Student: The target is a bacterial DUF1311 domain-containing protein: MAIFSCLSLFGQSVSKHPIDVELDRCLQDSSGQSTAGMRECTYAAMDAWDDAMNKTYVELMMALSPASQDSLRQAQRAWLVFRDSQFALNDQVYMNDLNGTMYHVMASYANMDVVKRRAEELRNMMEIVKLK

The starting antibody Fv is: VH: EVQLVESGGGLVQPGGSLRLSCAASGFTVYDSSINWVRQAPGKGLEWVSYIFARFGIIYYADSVKGRFTISRDNAKNSLYLQMNSLRAEDTAVYYCARGVRIRGRIRVLLHWGQGTLVTVSS VL: DIQLTQSPSSLSASVGDRVTITCQASQDIVSLLNWYQQKPGKAPKLLIYDASTLHTGVPSRFSGSGSGTDFTFTISSLQPEDIATYYCQQVFFTWPLTFGGGTKVEIK

All structures and binding outcomes here are computed predictions, not measurements.

What does light P96M do, numbering sequentially along each chain?

Tutor: Light Pro96, in CDR-L3, has no lasting contact with the target. Predicted affinity is much higher with methionine, so this becomes the parent, the design we build on. Light Met96 makes no steady contact either, but heavy Arg107 gains a salt bridge, packing and a backbone hydrogen bond with target Asp47. The benefit may be indirect, through loop positioning.

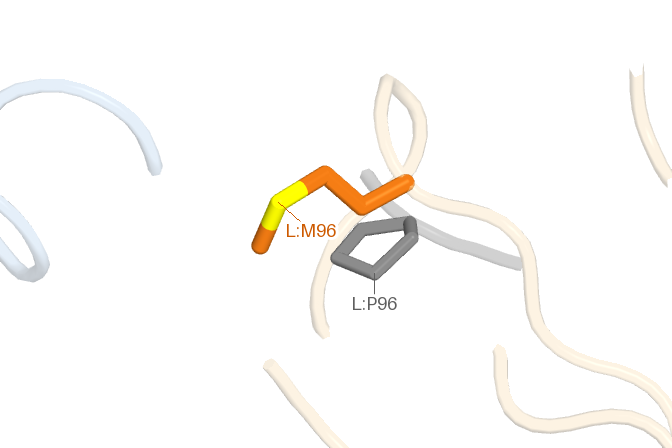
Light P96M, with the old side chain gray and the new orange; target residues, otherwise blue, are too distant to appear. Dashes in these pictures mark polar contacts in a single prediction; a bond that most other predictions lack is treated as absent in the text.

Student: Taking residues without a heavy or light label as the target's, what about heavy Y30L with heavy G104E?

Tutor: Heavy Tyr30 grazes Glu22, while heavy Gly104 in CDR-H3 brushes Tyr43, Met46 and Phe87. The pair is expected to hurt and is dropped. Heavy Leu30 holds no contact, and heavy Glu104 lies near Asp91, which loses its salt bridge to heavy Arg105. Repulsion between the acids may contribute.

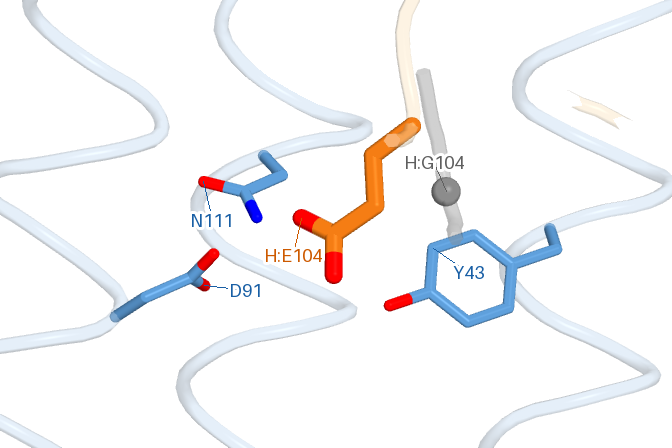
Heavy G104E with target Tyr43, Asp91 and Asn111.

Student: And light T94Q?

Tutor: Light Thr94 hydrogen-bonds to Asp51. The modelled interface deteriorates, so threonine stays. Glutamine rests against Asp51 without that bond, perhaps because its polar group reaches too far.

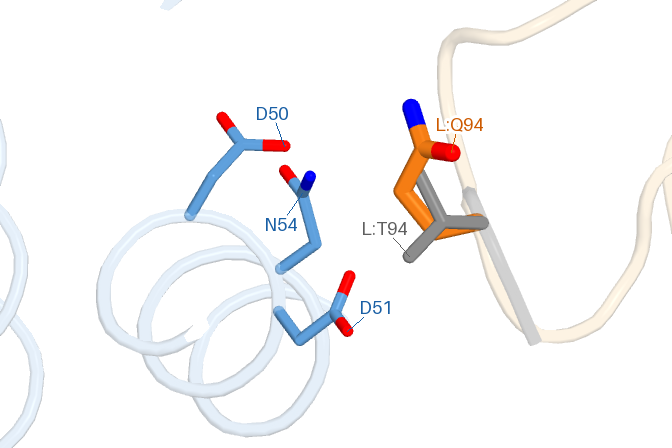
Light T94Q with target Asp50, Asp51 and Asn54.

Student: How does a step combining heavy S33R, heavy G104L and light L32Y fare?

Tutor: Heavy Ser33 in CDR-H1 has no stable contact, heavy Gly104 only skims the target, and light Leu32 in CDR-L1 leans on Leu80. Together they give a predicted gain, and all three enter the parent. Heavy Arg33 forms a salt bridge with Asp47, and heavy Leu104 packs against Tyr43 and Phe87. Light Tyr32 keeps Leu80 and adds hydrogen bonds to Arg83 and Asp84. Each seems to match its surroundings, but their contributions cannot be separated.

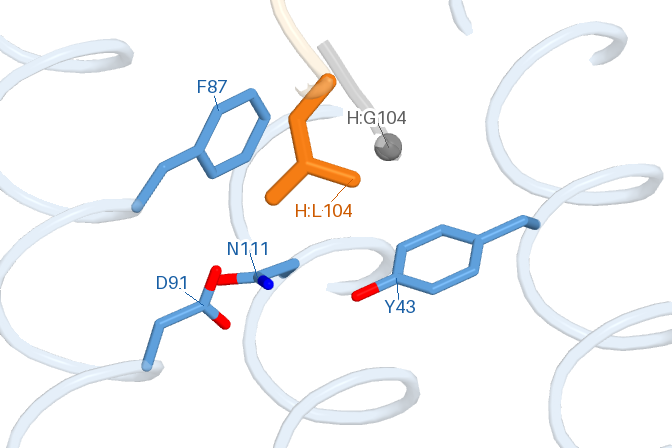
Heavy G104L with target Tyr43, Phe87, Asp91 and Asn111.

Student: What about light F92Y with light W95A?

Tutor: Light Phe92 touches Leu80, and light Trp95 covers Asn54, Lys55 and Val58. Predicted affinity is lower, and the parent stands. Light Tyr92 still meets Leu80, but light Ala95 scarcely reaches Asn54. Losing the broad indole surface is a plausible cost, though the tyrosine may matter too.

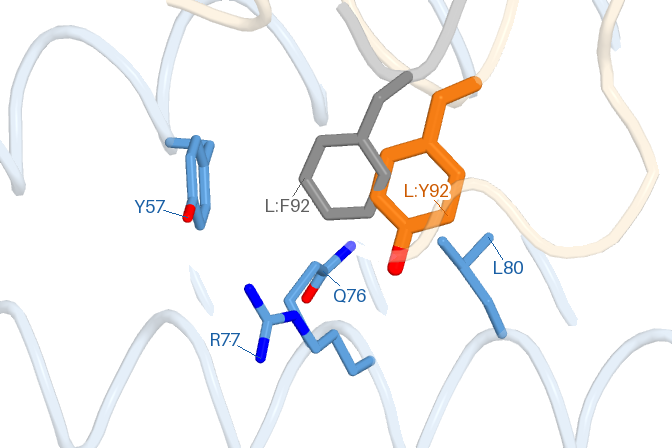
Light F92Y with target Tyr57, Gln76, Arg77 and Leu80.

Student: Suppose light F92Y comes with heavy F52Y instead?

Tutor: Light Phe92 sits on Leu80, and heavy Phe52 in CDR-H2 lies over Ala44, Asp47 and Ala48. This step is predicted to destabilize the complex and is set aside. Light Tyr92 keeps Leu80 and heavy Tyr52 hydrogen-bonds to the Ala44 backbone, but heavy Arg54 loses its salt bridge to Asp29. Either hydroxyl might cost more to bury than it repays.

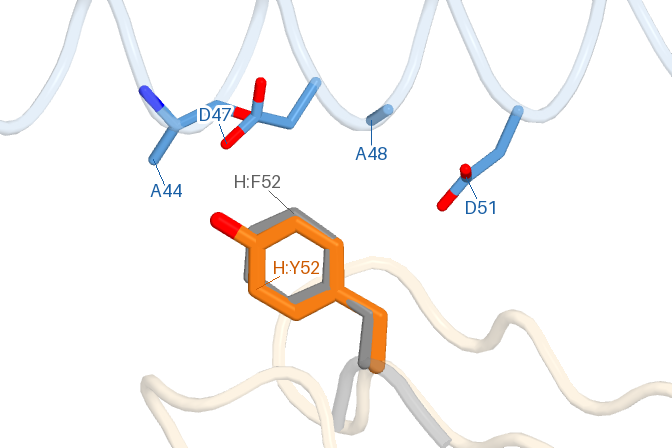
Heavy F52Y with target Ala44, Asp47, Ala48 and Asp51.

Student: What happens with heavy R33S, light V30I and light T94S?

Tutor: In this parent, heavy Arg33 pairs with Asp47, light Val30 touches Arg77, and light Thr94 hydrogen-bonds to Asp50. The predicted loss is large, so none is kept. Light Ile30 adds Leu80 and light Ser94 adds a bond to Asn54, whereas heavy Ser33 lets go of the target. The missing salt bridge is the likeliest cause.

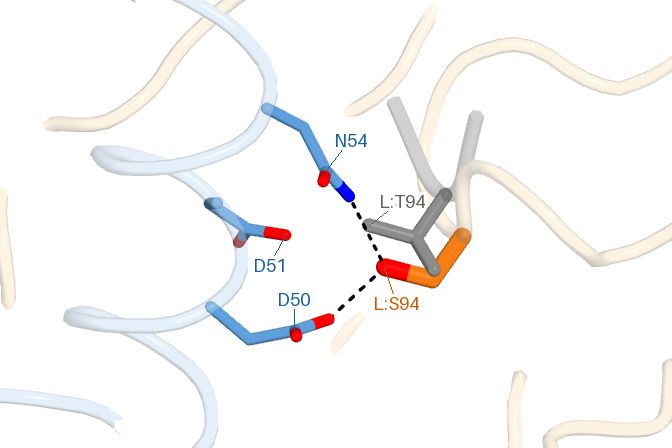
Light T94S, one of three replacements, with target Asp50, Asp51 and Asn54.

Student: And light T94S alone?

Tutor: Exchanging the threonine bonded to Asp50 leaves predicted affinity about level, and the parent is retained. Serine bonds to Asp50, Asp51 and Asn54, so either small hydroxyl side chain seems adequate. That points to the other two replacements in the previous step.

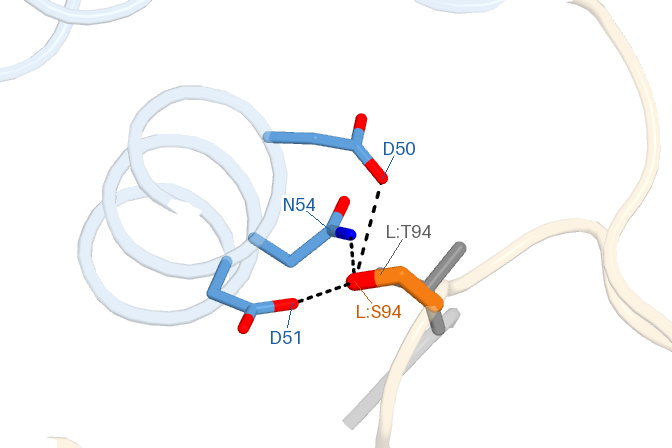
Light T94S alone, with target Asp50, Asp51 and Asn54.

Student: How about heavy S32G with light F93L?

Tutor: Heavy Ser32 has no persistent contact, and light Phe93 rests on Tyr57. The modelled interface improves, and both are carried forward. Light Leu93 reaches Asn54, Tyr57 and Val58, suggesting that a branched side chain fits this helix face. Heavy Gly32 remains out of contact but may let its neighbour, heavy Arg33, settle into a new contact with Ala44. Either replacement could be responsible.

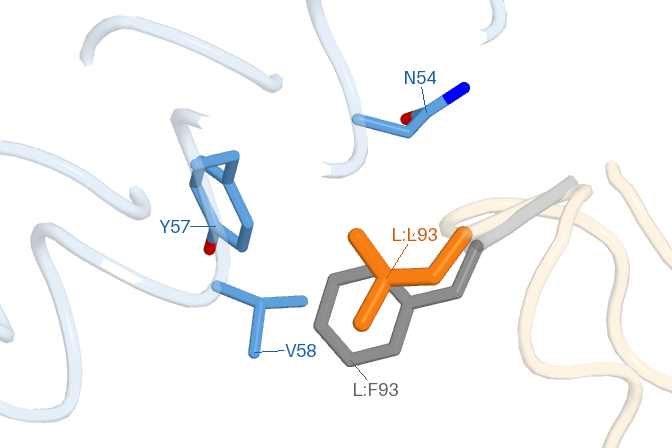
Light F93L with target Asn54, Tyr57 and Val58.

Student: What do heavy R33V and light F92R do?

Tutor: Heavy Arg33 engages Ala44 and Asp47, and light Phe92 now lies against Tyr57, Gln76 and Leu80. Predicted affinity is far lower, so both originals stay. Heavy Val33 has no steady contact, and light Arg92 makes only glancing ones. Giving up a salt bridge and aromatic packing together probably explains it.

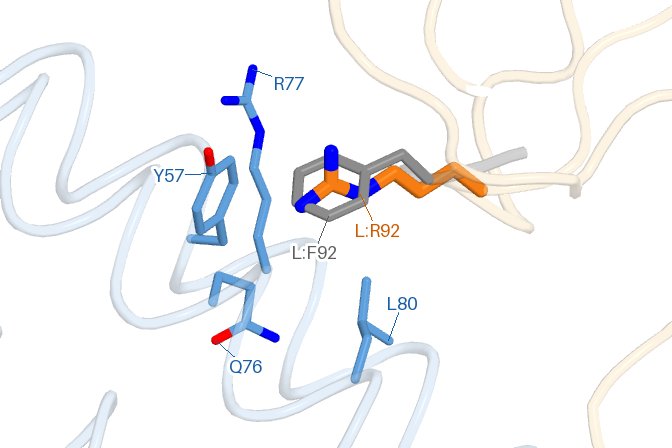
Light F92R with target Tyr57, Gln76, Arg77 and Leu80.

Student: And heavy Y50F with light F92W?

Tutor: Heavy Tyr50 hydrogen-bonds to Asp51, while light Phe92 meets Tyr57, Gln76 and Leu80. These replacements are expected to hurt and are not adopted. Heavy Phe50 touches Asp51 without the bond, and heavy Arg33 switches its salt bridge from Asp47 to Asp51. Light Trp92 trades Tyr57 and Gln76 for Arg77. The absent hydroxyl, the bulkier ring or both may be at fault.

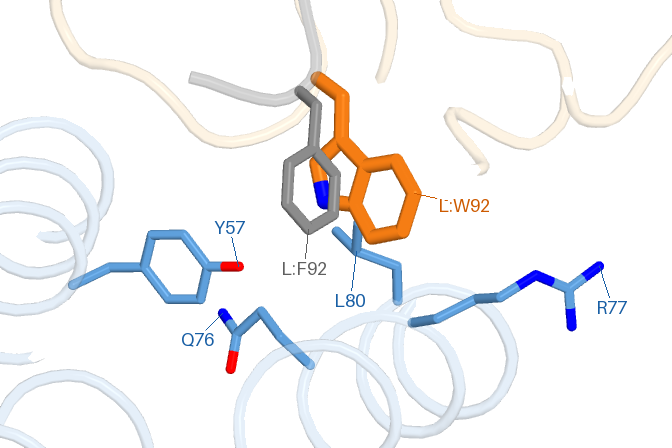
Light F92W with target Tyr57, Gln76, Arg77 and Leu80.

Student: What of heavy F55L, heavy I57P and light V30M together?

Tutor: Heavy Phe55 spans Ile19, Glu22, Ala44, Ala45 and Ala48. Heavy Ile57 touches Ala48 and Asp51, and light Val30 touches Arg77. The modelled interface deteriorates sharply, leaving the parent in place. Light Met30 adds Leu80, but heavy Leu55 meets only Pro18 and Glu22, and heavy Pro57 loses Ala48. Uncovering the alanines probably hurts, and proline may also distort CDR-H2.

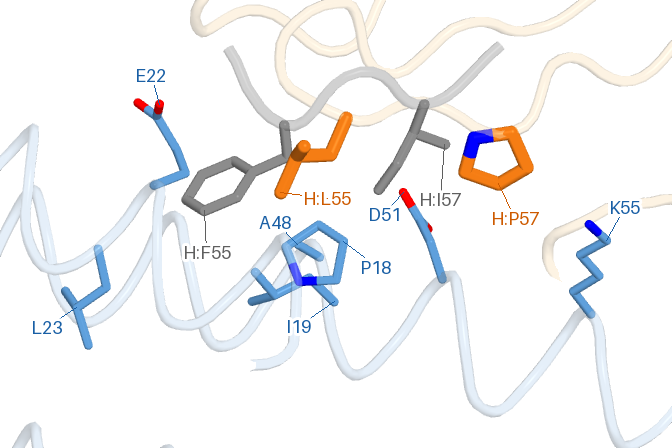
Heavy F55L and I57P with target residues including Pro18, Ile19, Glu22, Ala48 and Asp51.

Student: How does heavy R33F fare?

Tutor: The arginine contacts Ala44 and pairs with Asp47. Replacing it brings a predicted loss, so it remains. Phenylalanine still packs against Asp47 but cannot form a salt bridge, which suggests that charge matters here beyond bulk.

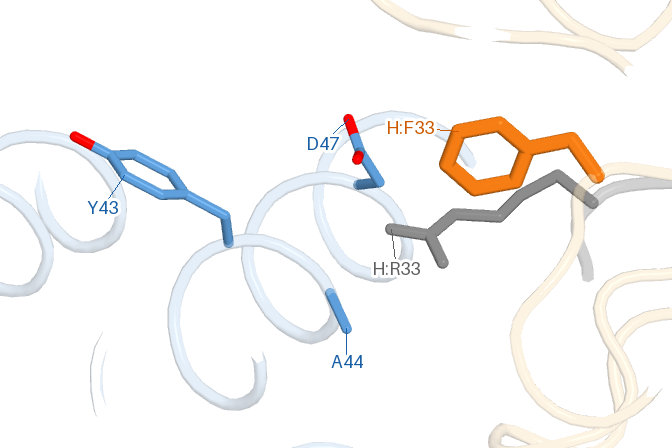
Heavy R33F with target Tyr43, Ala44 and Asp47.

Student: And heavy F55L by itself?

Tutor: The ring links Ile19 and Glu22 to the alanine patch. Leucine is predicted to destabilize the complex greatly and is rejected. It retains only Glu22 and Ala48, while heavy Arg33, Tyr50 and Phe52 each lose some packing. The small alanines apparently leave a surface that a broad, flat ring covers better.

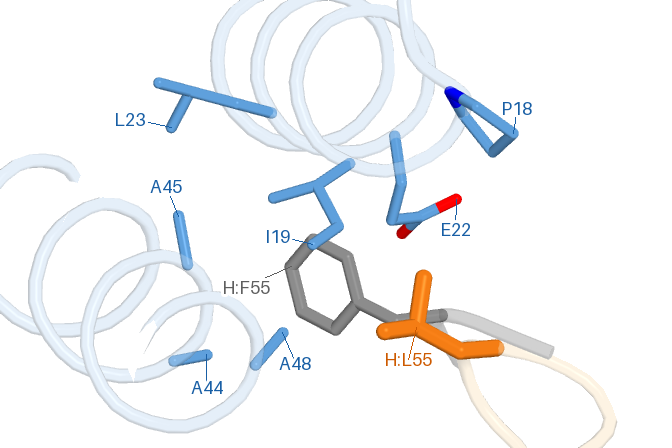
Heavy F55L with target residues including Ile19, Glu22, Ala44, Ala45 and Ala48.

Student: What does light D28I do?

Tutor: Light Asp28 in CDR-L1 forms a salt bridge with Arg77. Predicted affinity is essentially unchanged, and the parent stays. Isoleucine keeps the packing on Arg77, and new CDR-L3 contacts with Asn54, Gln76 and Arg77 may offset the lost charge pair.

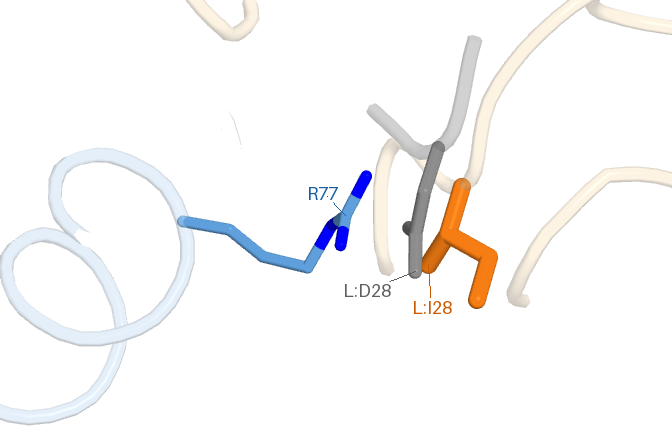
Light D28I with target Arg77.

Student: What about heavy Y50L with heavy L104I?

Tutor: Heavy Tyr50 both packs and bonds with Asp51, and heavy Leu104 lies against Tyr43 and Phe87. This step is expected to hurt considerably and is discarded. Heavy Ile104 keeps both aromatic partners, but heavy Leu50 hardly reaches Asp51. Losing the tyrosine seems the likelier cause, although heavy Arg105, beside the isoleucine, also loses its backbone hydrogen bond to Arg83.

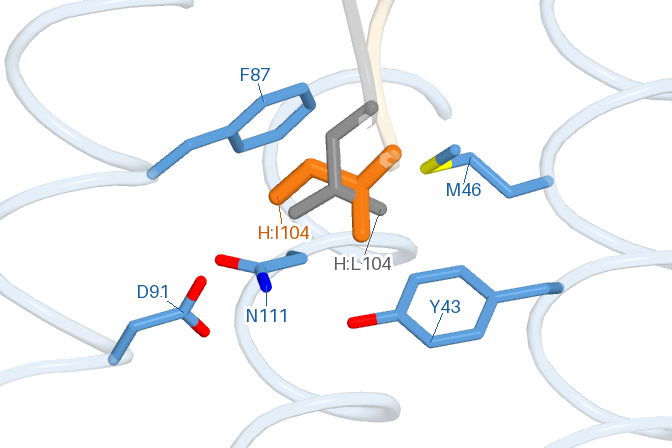
Heavy L104I with target residues including Tyr43, Met46 and Phe87.

Student: And heavy Y59R?

Tutor: Heavy Tyr59 in CDR-H2 bonds to the Asp51 backbone and leans on Lys55. The replacement is predicted to be roughly neutral and is not kept. Arginine gains a salt bridge to Asp51, but heavy Tyr50 loses its hold on that residue, so the effects may cancel.

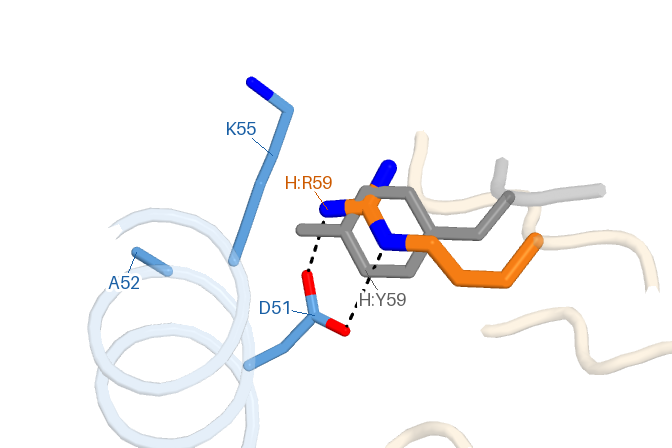
Heavy Y59R with target Asp51, Ala52 and Lys55.

Student: Which design is best overall?

Tutor: The one carrying heavy S32G, S33R and G104L with light L32Y, F93L and P96M. Its predicted affinity is much higher than the starting design's, and its interface is modelled with confidence. Its sequence is: VH: EVQLVESGGGLVQPGGSLRLSCAASGFTVYDGRINWVRQAPGKGLEWVSYIFARFGIIYYADSVKGRFTISRDNAKNSLYLQMNSLRAEDTAVYYCARGVRIRLRIRVLLHWGQGTLVTVSS VL: DIQLTQSPSSLSASVGDRVTITCQASQDIVSYLNWYQQKPGKAPKLLIYDASTLHTGVPSRFSGSGSGTDFTFTISSLQPEDIATYYCQQVFLTWMLTFGGGTKVEIK

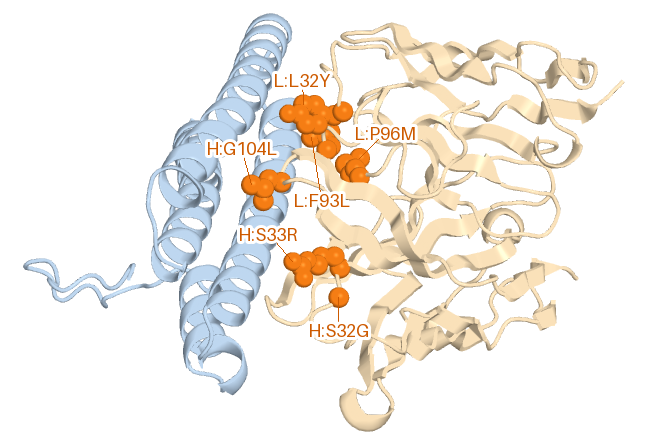
The final complex, with the target pale blue, the binder pale orange and the changed side chains as orange spheres.

Student: So what does this target want from a binder?

Tutor: The predictions favor positive charges and hydrogen-bond donors facing Asp47, Asp50 and Asp51, supplied by heavy Arg33, Arg101, Arg107 and Tyr50. They favor phenylalanine over the alanine patch, clearly at heavy 55 and more tentatively at heavy 52. Light 96 prefers methionine to proline, and light 94 suits a small hydroxyl side chain.

Combined steps give less certain support to heavy Leu104 against Tyr43 and Phe87, light Tyr32 beside Arg83 and Asp84, and light Phe92, Leu93 and Trp95 across Asn54, Tyr57, Val58 and Leu80.

The predictions argue against removing the charge at heavy 33, shrinking heavy 55 or putting glutamine at light 94. They probably also disfavor an acid near Asp91 and the loss of heavy Tyr50 or light Trp95. Light 28 and heavy 59 appear more tolerant.